Researcher: The site on acetolactate synthase from Metallibacterium is mostly strands with some adjoining loops, where aliphatic side chains lie among acids, histidines and an arginine. How does an antibody Fv cover the greasy parts without stranding those polar groups away from water?

The target sequence is: MIQRLHVTLLDVEGALQRLLGTAERRGFHVLQLHAEVGAGAVCTVALTLEGARDAELLRRQLERLHEVREVSLAPE

The starting Fv is: VH: QVQLVQSGAEVKKPGASVKVSCKASGYTFTYYTIHWVRQAPGQGLEWMGRILVGYDSTKYAPRLQDRVTMTRDTSTSTVYMELSSLRSEDTAVYYCARLEVSGKDPQDVWGQGTTVTVSS VL: DVVMTQSPLSLPVTLGQPASISCKSSQSLLDPIGNNYLNWFQQRPGQSPRRLIYKASNRDSGVPDRFSGSGSGTDFTLKISRVEAEDVGVYYCMQNKQAPQTFGQGTRLEIK

Here is the predicted structure of the unmutated complex.
């Protein structure tokens, strides 16, 4: 199953690495990553994920993190 | 109620430094970014920099980077902006602001402004 | 630095008539997920600025629906459908896609 997440992160050290690590630990393989690093106070990320699980649980888990300002499942 | 309250007006000589305080209340201080914006008399707005309070992480406008320092004190919920080697062109009203770009908390909050006058 | 250019710089308007302010950026303000990082601010005489619009088209809480933002990429517009006396002030666009964040020169709206 291929699913896409759109994430807005605070522009802080390690935020992108923690985002990617969280997705991998939850059983998702990252197929594509588009990110703009160093964009003012935010970093915007588009992830294409492969996994057997519904990414809605991952989205909810990410939404609780302080460094994650917005996160949504993008349509195909 | 959410507020940012700034320290009072300052009169300085060229070459001195100024440190403006901005005390936050009514929200979780460490969750948000504080920006500093100044406005010279009769002029537009100039972004000076910002601090991600919870991470003590700063970014400054390149033309001010060697003269500006932004700090915070989480025990008093206060951010500070210090500008050194003052020049007459630094005469302005200095604002602190909580500005968010995400949809989680869209409403901005501004301090009342602090007038800094640099004169010989 | 991203240069923000507003027009007009002075905007006299008759009460009850529409007003429109243009803002152009020297670089695209689109991010990888389709958001435009363009804000609009109002500064009434003697007051601190107040944000009206974020992400090009989203009104902040408490902003009257006569204010609207539109545009994408490099060209943006703030519209006021029916100008009221309380709308007098200076309007600024600002980009926050990349540091340093930059403002337009401002548009002074006055009632004629």
């Amino acid at each position: 199953m291929i699913q896409r997440l759109h994430v807005t992160l605070l522009d802080v050290e390690g935020a992108l690495q923690r985002l990617l690590g969280t997705a991998e630990r939850r059983g998702f393989h990252v197929l594509q990553l588009h990110a703009e690093v160093g964009a003012g106070a935010v970093c915007t990320v588009a992830l294409t994920l492969e996994g057997a699980r519904d990414a809605e649980l991952l989205r909810r888990q990410l939404e609780r993190l302080h460094e994650v300002r917005e996160v949504s499942l993008a349509p195909e | 109620q959410v507020q940012l309250v700034q320290s009072g007006a300052e009169v300085k000589k060229p070459g001195a430094s100024v440190k403006v305080s901005c005390k936050a209340s009514g929200y979780t201080f460490t969750y948000y970014t504080i920006h500093w914006v100044r406005q010279a008399p009769g002029q537009g707005l100039e972004w000076m920099g910002r601090i991600l309070v919870g991470y003590d992480s700063t970014k400054y406008a390149p033309r001010l980077q060697d003269r500006v320092t932004m700090t915070r004190d989480t025990s008093t919920s206060t951010v500070y902006m210090e500008l050194s080697s003052l020049r007459s062109e630094d005469t302005a009203v200095y604002y602190c602001a909580r500005l968010e770009v995400s949809g989680k908390d869209p409403q901005d909050v501004w301090g009342q402004g602090t007038t800094v006058t640099v004169s010989s | 630095d991203v240069v923000m250019t507003q027009s007009p710089l002075s905007l006299p308007v008759t009460l009850g008539q529409p007003a429109s302010i243009s803002c152009k950026s020297s670089q695209s303000l689109l991010d990888p997920i389709g958001n435009n990082y363009l804000n609009w601010f109002q500064q009434r005489p003697g007051q601190s600025p107040r944000r009206l619009i974020y992400k090009a088209s989203n009104r902040d809480s408490g902003v009257p629906d006569r204010f609207s933002g539109s545009g994408s990429g490099t060209d943006f517009t703030l519209k006021i459908s029916r100008v009221e006396a309380e709308d007098v002030g200076v309007y600024y666009c600002m980009q926050n896609k990349q540091a340093p964040q930059t403002f337009g020169q401002g548009t002074r709206l006055e009632i004629k």

Modeller: All the structures and binding effects here are computed, and none is measured. Numbering is sequential along each chain. Binder residues carry HC or LC for heavy or light chain, and unprefixed residues are the target's. Each step is compared with the best design so far, the template.

Researcher: What would you expect HC L52S, in CDR-H2, to do to binding?

Modeller: Probably weaken it. HC L52 rests against the target's L10 and V12, while the serine variant has no reliable pose. A small polar side chain is presumably poor cover for that hydrophobic patch.

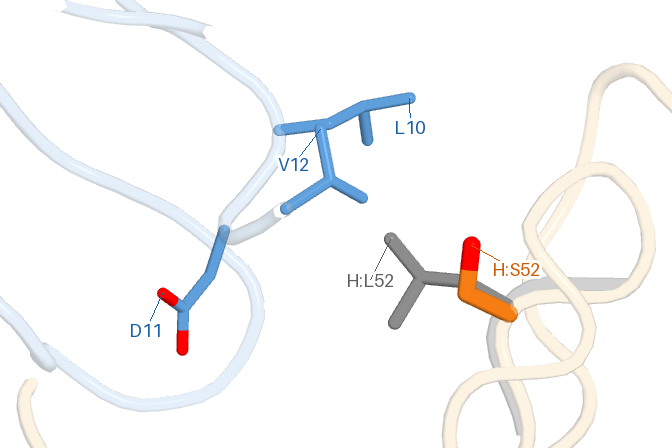
HC L52S is overlaid on the template's pose near L10, D11 and V12, with the old side chain gray, the new one orange and target residues blue. The close-ups each come from a single predicted structure, whose polar contacts are dashed; the text goes by what most predictions agree on, which may be fewer bonds.

Researcher: How does LC D31H, in CDR-L1, affect the favourability of binding?

Modeller: It is predicted to go down. The aspartate lies against T44, and with histidine the binder cannot be placed confidently. The ring may fit poorly against that strand.

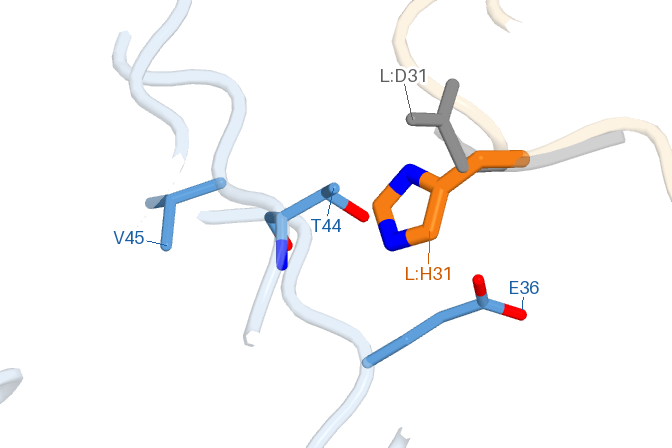
LC D31H is overlaid on the template's pose near E36, T44 and V45.

Researcher: I need a binder at least as good as the template. Does HC Y31T with LC K97Y clear that bar?

Modeller: No, it is expected to fall short. HC Y31, in CDR-H1, leans on H66 and makes backbone hydrogen bonds to H66 and R69. LC K97, in CDR-L3, forms a salt bridge with E36, which tyrosine cannot do. The variant's pose is uncertain, and either edit could be responsible.

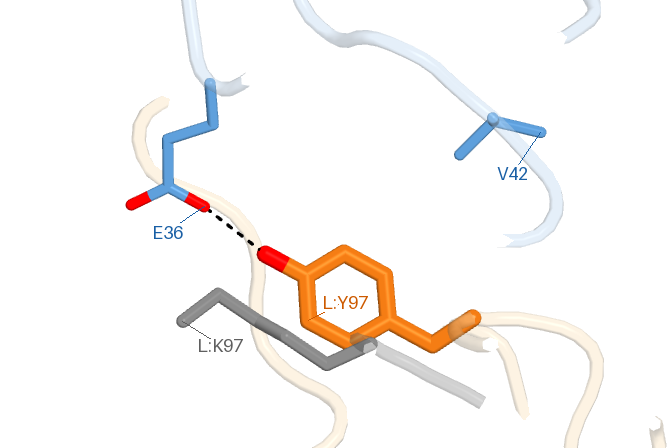
LC K97Y is shown with E36 and V42.

Researcher: Does HC Y55V with HC E100L bind less well than the template?

Modeller: Yes, less well in the prediction. HC Y55, in CDR-H2, covers V12 and H66 and hydrogen bonds to E67, while HC E100, in CDR-H3, grazes R69. No dependable pose emerges afterwards. Losing the ring's reach, or an acid near arginine, could each matter.

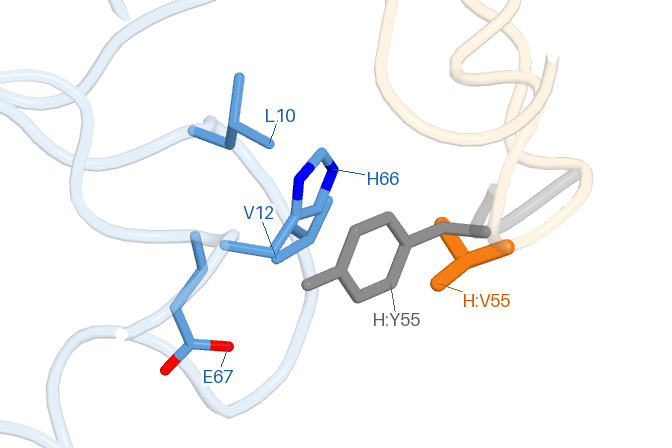
HC Y55V is overlaid on the template's pose near L10, V12, H66 and E67.

Researcher: What should HC L52M with HC K104W do to binding strength?

Modeller: Probably weaken it. The leucine contacts L10 and V12, and HC K104, in CDR-H3, hydrogen bonds to the E63 backbone. Methionine stays greasy but changes shape, and tryptophan replaces a flexible amine with bulk. Without a trustworthy pose, the cause stays open.

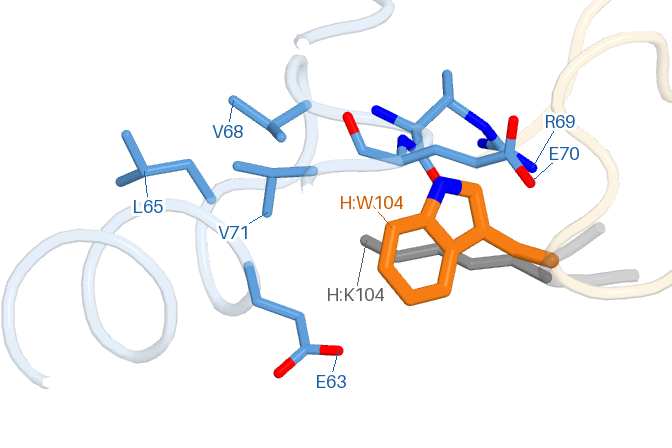
HC K104W is overlaid on the template's pose near E63, L65 and R69.

Researcher: How is favourability affected by HC L52E with LC K55Y?

Modeller: The computed favourability goes down, and the pose is unresolved. One edit puts a charge where leucine meets L10 and V12. The other removes the CDR-L2 lysine that pairs with E70. Both are plausible costs.

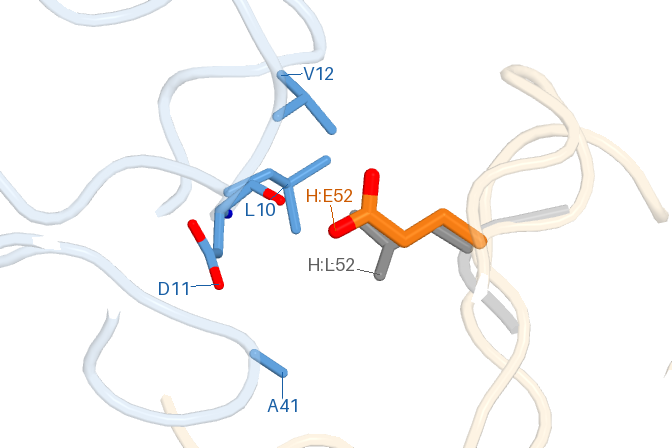
HC L52E is overlaid on the template's pose near L10, D11, V12 and A41.

Researcher: Is LC P32I, in CDR-L1, at least as good as the template?

Modeller: Yes, and it is predicted to surpass it. Proline touches A35 and E36. Isoleucine keeps both, reaches H34 and T44, and adds a backbone hydrogen bond to E36, while LC I33 also gains T44. Proline has no backbone NH, so the edit may help by freeing a donor as well as by covering more of the strands. This becomes the template.

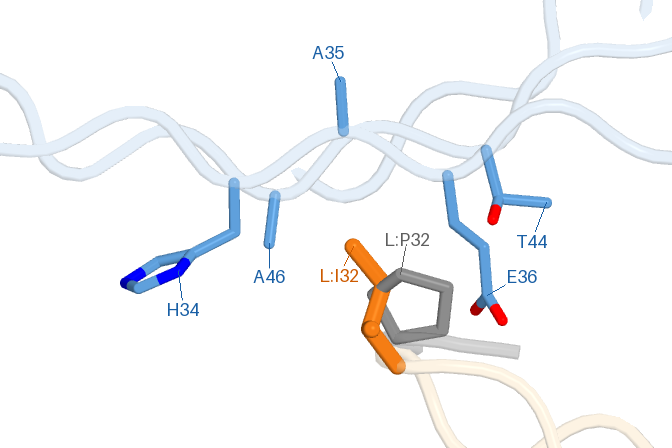
LC P32I is shown with H34, A35, E36 and T44.

Researcher: Does LC A99S with LC Q101E, both in CDR-L3, bind less well?

Modeller: No, it is modelled to bind better. LC A99 sits against A39, which serine only brushes. LC Q101 skims A39 and G40, whereas glutamate has no lasting contact. These contacts do not explain the gain, but both edits enter the template.

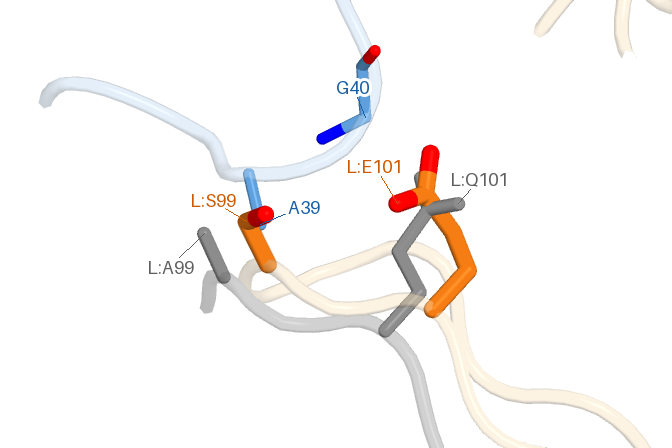
LC A99S and LC Q101E are shown with A39 and G40.

Researcher: What would you expect from HC Y55L with HC D105K?

Modeller: Much weaker predicted binding. In this template HC Y55 spans L10, V12 and H66 and hydrogen bonds to H66, while leucine keeps only V12. HC D105, in CDR-H3, pairs with R69, but lysine shares arginine's charge and finds no steady partner. The salt bridges from HC E100 to R69 and HC K59 to D11 also go. Reduced coverage and charge reversal may both contribute.

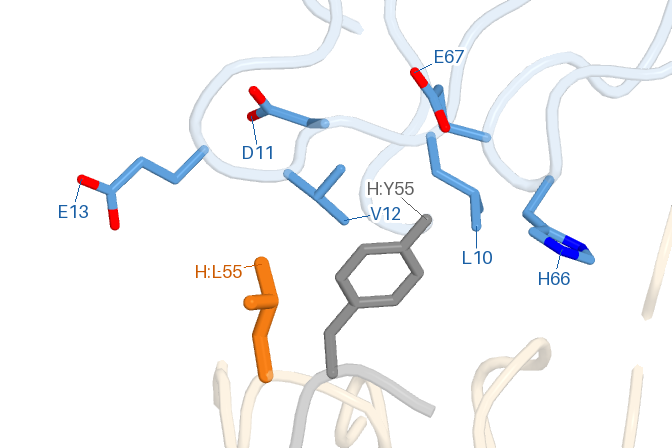
HC Y55L is shown with L10, V12, H66 and E67.

Researcher: What happens to favourability with HC Y32S and HC Y55A?

Modeller: It is predicted to drop. HC Y32, in CDR-H1, only brushes R69, and serine loses even that. HC A55 scarcely reaches V12 and gives up L10 and H66. HC K104 gains a bond to the L65 backbone. I suspect the uncovered patch matters most, though the edits are not separated.

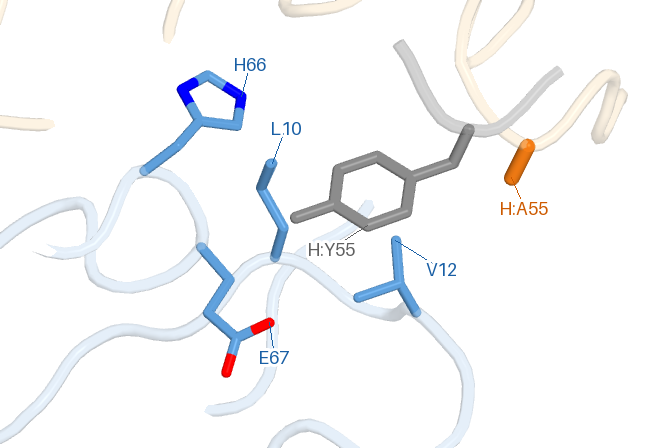
HC Y55A is shown with L10, V12, H66 and E67.

Researcher: Does LC I32T with LC Q98I meet the template's standard?

Modeller: No, it falls short in the prediction. LC T32 keeps H34 and the backbone bond to E36, and adds another hydrogen bond to E36, but loses packing against A35, E36 and T44. LC position 98 grazes A39 either way. HC Y55 also loses H66, and HC Y31 its bond to it. The extra polar bond may be a poor trade for packing.

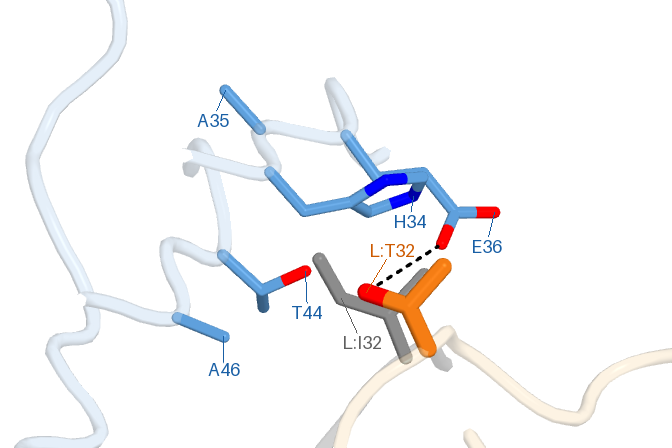
LC I32T is shown with H34, A35, E36 and T44.

Researcher: Is HC Y55P with LC D31E a weaker binder than the template?

Modeller: Yes, it is expected to be. Proline retains V12 but not L10 or H66. LC E31 still rests on T44, with its charge now close to the acidic E36. Lost coverage and repulsion are both reasonable suspects.

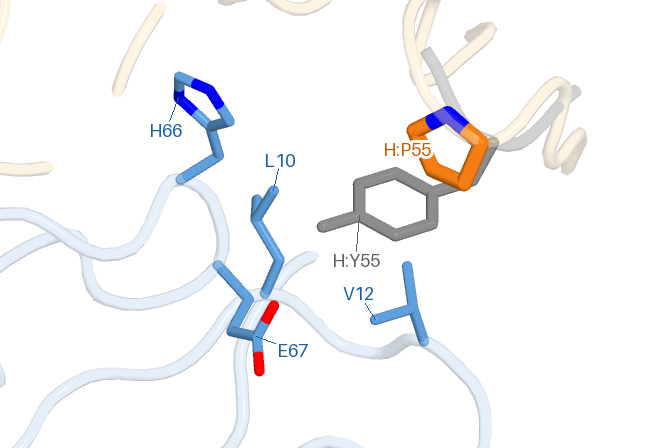
HC Y55P is shown with L10, V12, H66 and E67.

Researcher: What, if anything, would HC S102Y in CDR-H3 do to binding?

Modeller: Probably nothing. Serine contacts R69 and hydrogen bonds to its backbone, whereas tyrosine drops that bond and spreads over T8, V42 and R69. Packing on A39 and A41 appears elsewhere, but the HC K59 and HC E100 salt bridges disappear. Gains and losses seem to cancel, and the template stays.

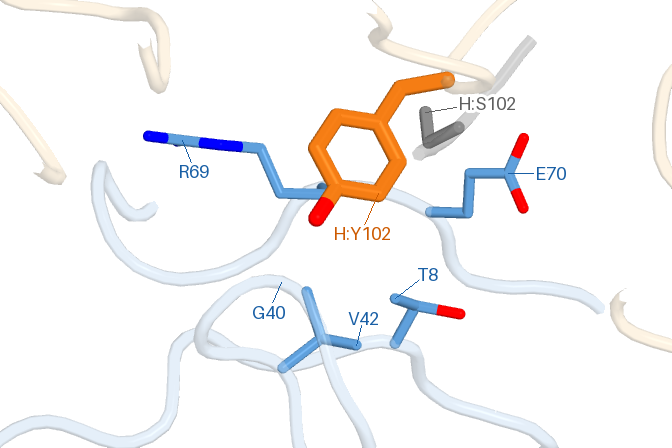
HC S102Y is shown with T8, V42 and R69.

Researcher: How does HC Y31T alone affect favourability?

Modeller: It is about unchanged in the prediction. Tyrosine's packing and backbone bond to H66 give way to a backbone bond to R69. The ring looks dispensable, which points towards LC K97Y in the earlier pairing, although that template differs. The edit is not kept.

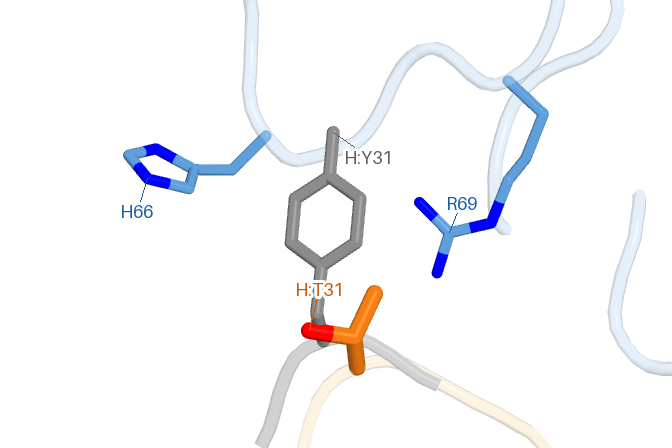
HC Y31T is shown with H66 and R69.

Researcher: Does HC P106K with LC I33T clear the template's bar?

Modeller: Yes, and it is computed to surpass it. LC I33 lies against H6 and T44, while threonine keeps H6 and adds a backbone hydrogen bond to it. HC P106, in CDR-H3, has no stable contact, and lysine just reaches R69. HC R50 and HC L52 gain A41 and LC E101 gains A39, while hydrogen bonds to H66 and the salt bridge to D11 are lost. The binder may settle better overall, but neither edit can take sole credit. Both join the template.

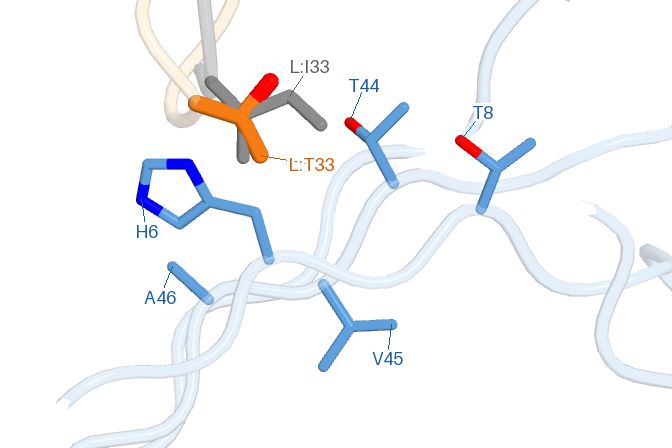
LC I33T is shown with H6, T8, T44 and A46.

Researcher: Does HC Y31W with LC S99D bind less well?

Modeller: Yes, less well by prediction. Tryptophan keeps H66 and the backbone bond to R69 but no longer packs against R69. LC D99 meets A39 more fully than serine does, and HC R50 gains G40. Pressing an acid against alanine may cost hydration, but the contacts give no clear explanation.

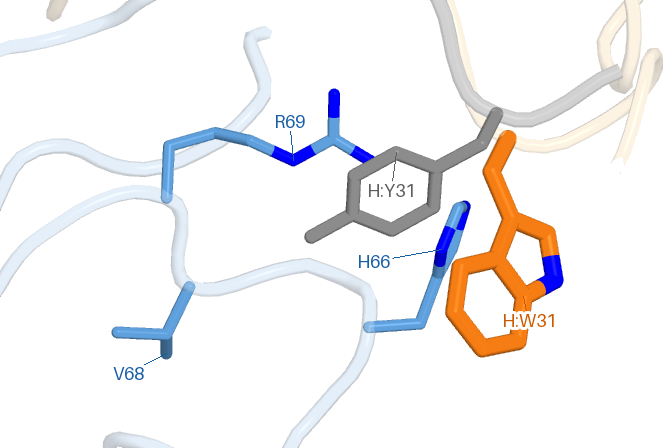
HC Y31W is shown with H66, V68 and R69.

Researcher: What would you expect LC K97L to do to binding?

Modeller: I would expect it to weaken greatly. The lysine forms a salt bridge with E36, and its backbone bonds to that of A39. Leucine loses both and only grazes A39. LC E101 also loses its bond to the G40 backbone, and the return of the HC K59 bridge to D11 does not compensate. A positive charge appears important here, consistent with the LC K97Y pairing.

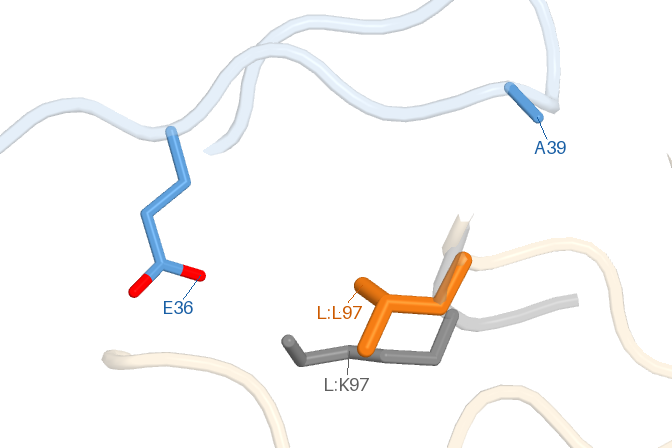
LC K97L is shown with E36 and A39.

Researcher: Which design is best overall?

Modeller: The one carrying HC P106K with LC P32I, LC I33T, LC A99S and LC Q101E. It is predicted to bind far better than the start, with a confidently modelled interface.

Its sequence is: VH: QVQLVQSGAEVKKPGASVKVSCKASGYTFTYYTIHWVRQAPGQGLEWMGRILVGYDSTKYAPRLQDRVTMTRDTSTSTVYMELSSLRSEDTAVYYCARLEVSGKDKQDVWGQGTTVTVSS VL: DVVMTQSPLSLPVTLGQPASISCKSSQSLLDITGNNYLNWFQQRPGQSPRRLIYKASNRDSGVPDRFSGSGSGTDFTLKISRVEAEDVGVYYCMQNKQSPETFGQGTRLEIK

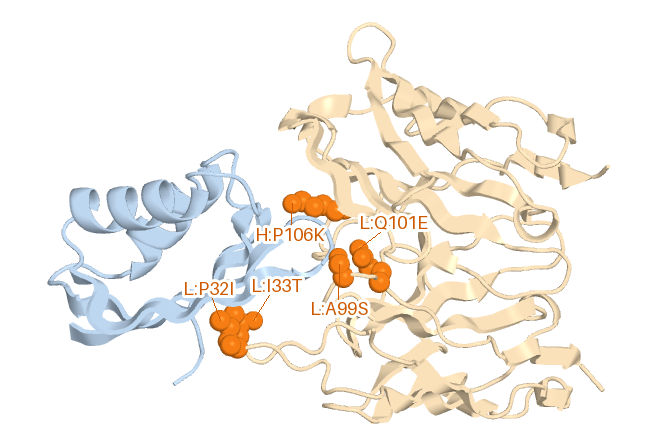
The whole final complex shows the target in pale blue, the binder in pale orange and side chains that differ from the start as orange spheres.

Researcher: What does this target want from a binder?

Modeller: The predictions favour hydrophobic cover bordered by complementary charges. Single edits support isoleucine at LC 32 along H34 to E36, lysine at LC 97 opposite E36, and leucine at HC 52 on L10. They also prefer aspartate to histidine at LC 31 beside T44, even though that acid ends up near E36.

Tyrosine at HC 55 covers L10, V12 and H66, and every replacement fares worse, though always alongside another edit. Paired edits likewise give only indirect support for threonine at LC 33 on H6, lysine at LC 55 opposite E70, and CDR-H3 acids near R69. HC 31 tolerates threonine, and HC 102 tyrosine.

The predictions argue against shrinking or polarising the side chains over L10 and V12, removing the partners of E36, E70 or R69, and assuming that a larger side chain with more contacts must bind better.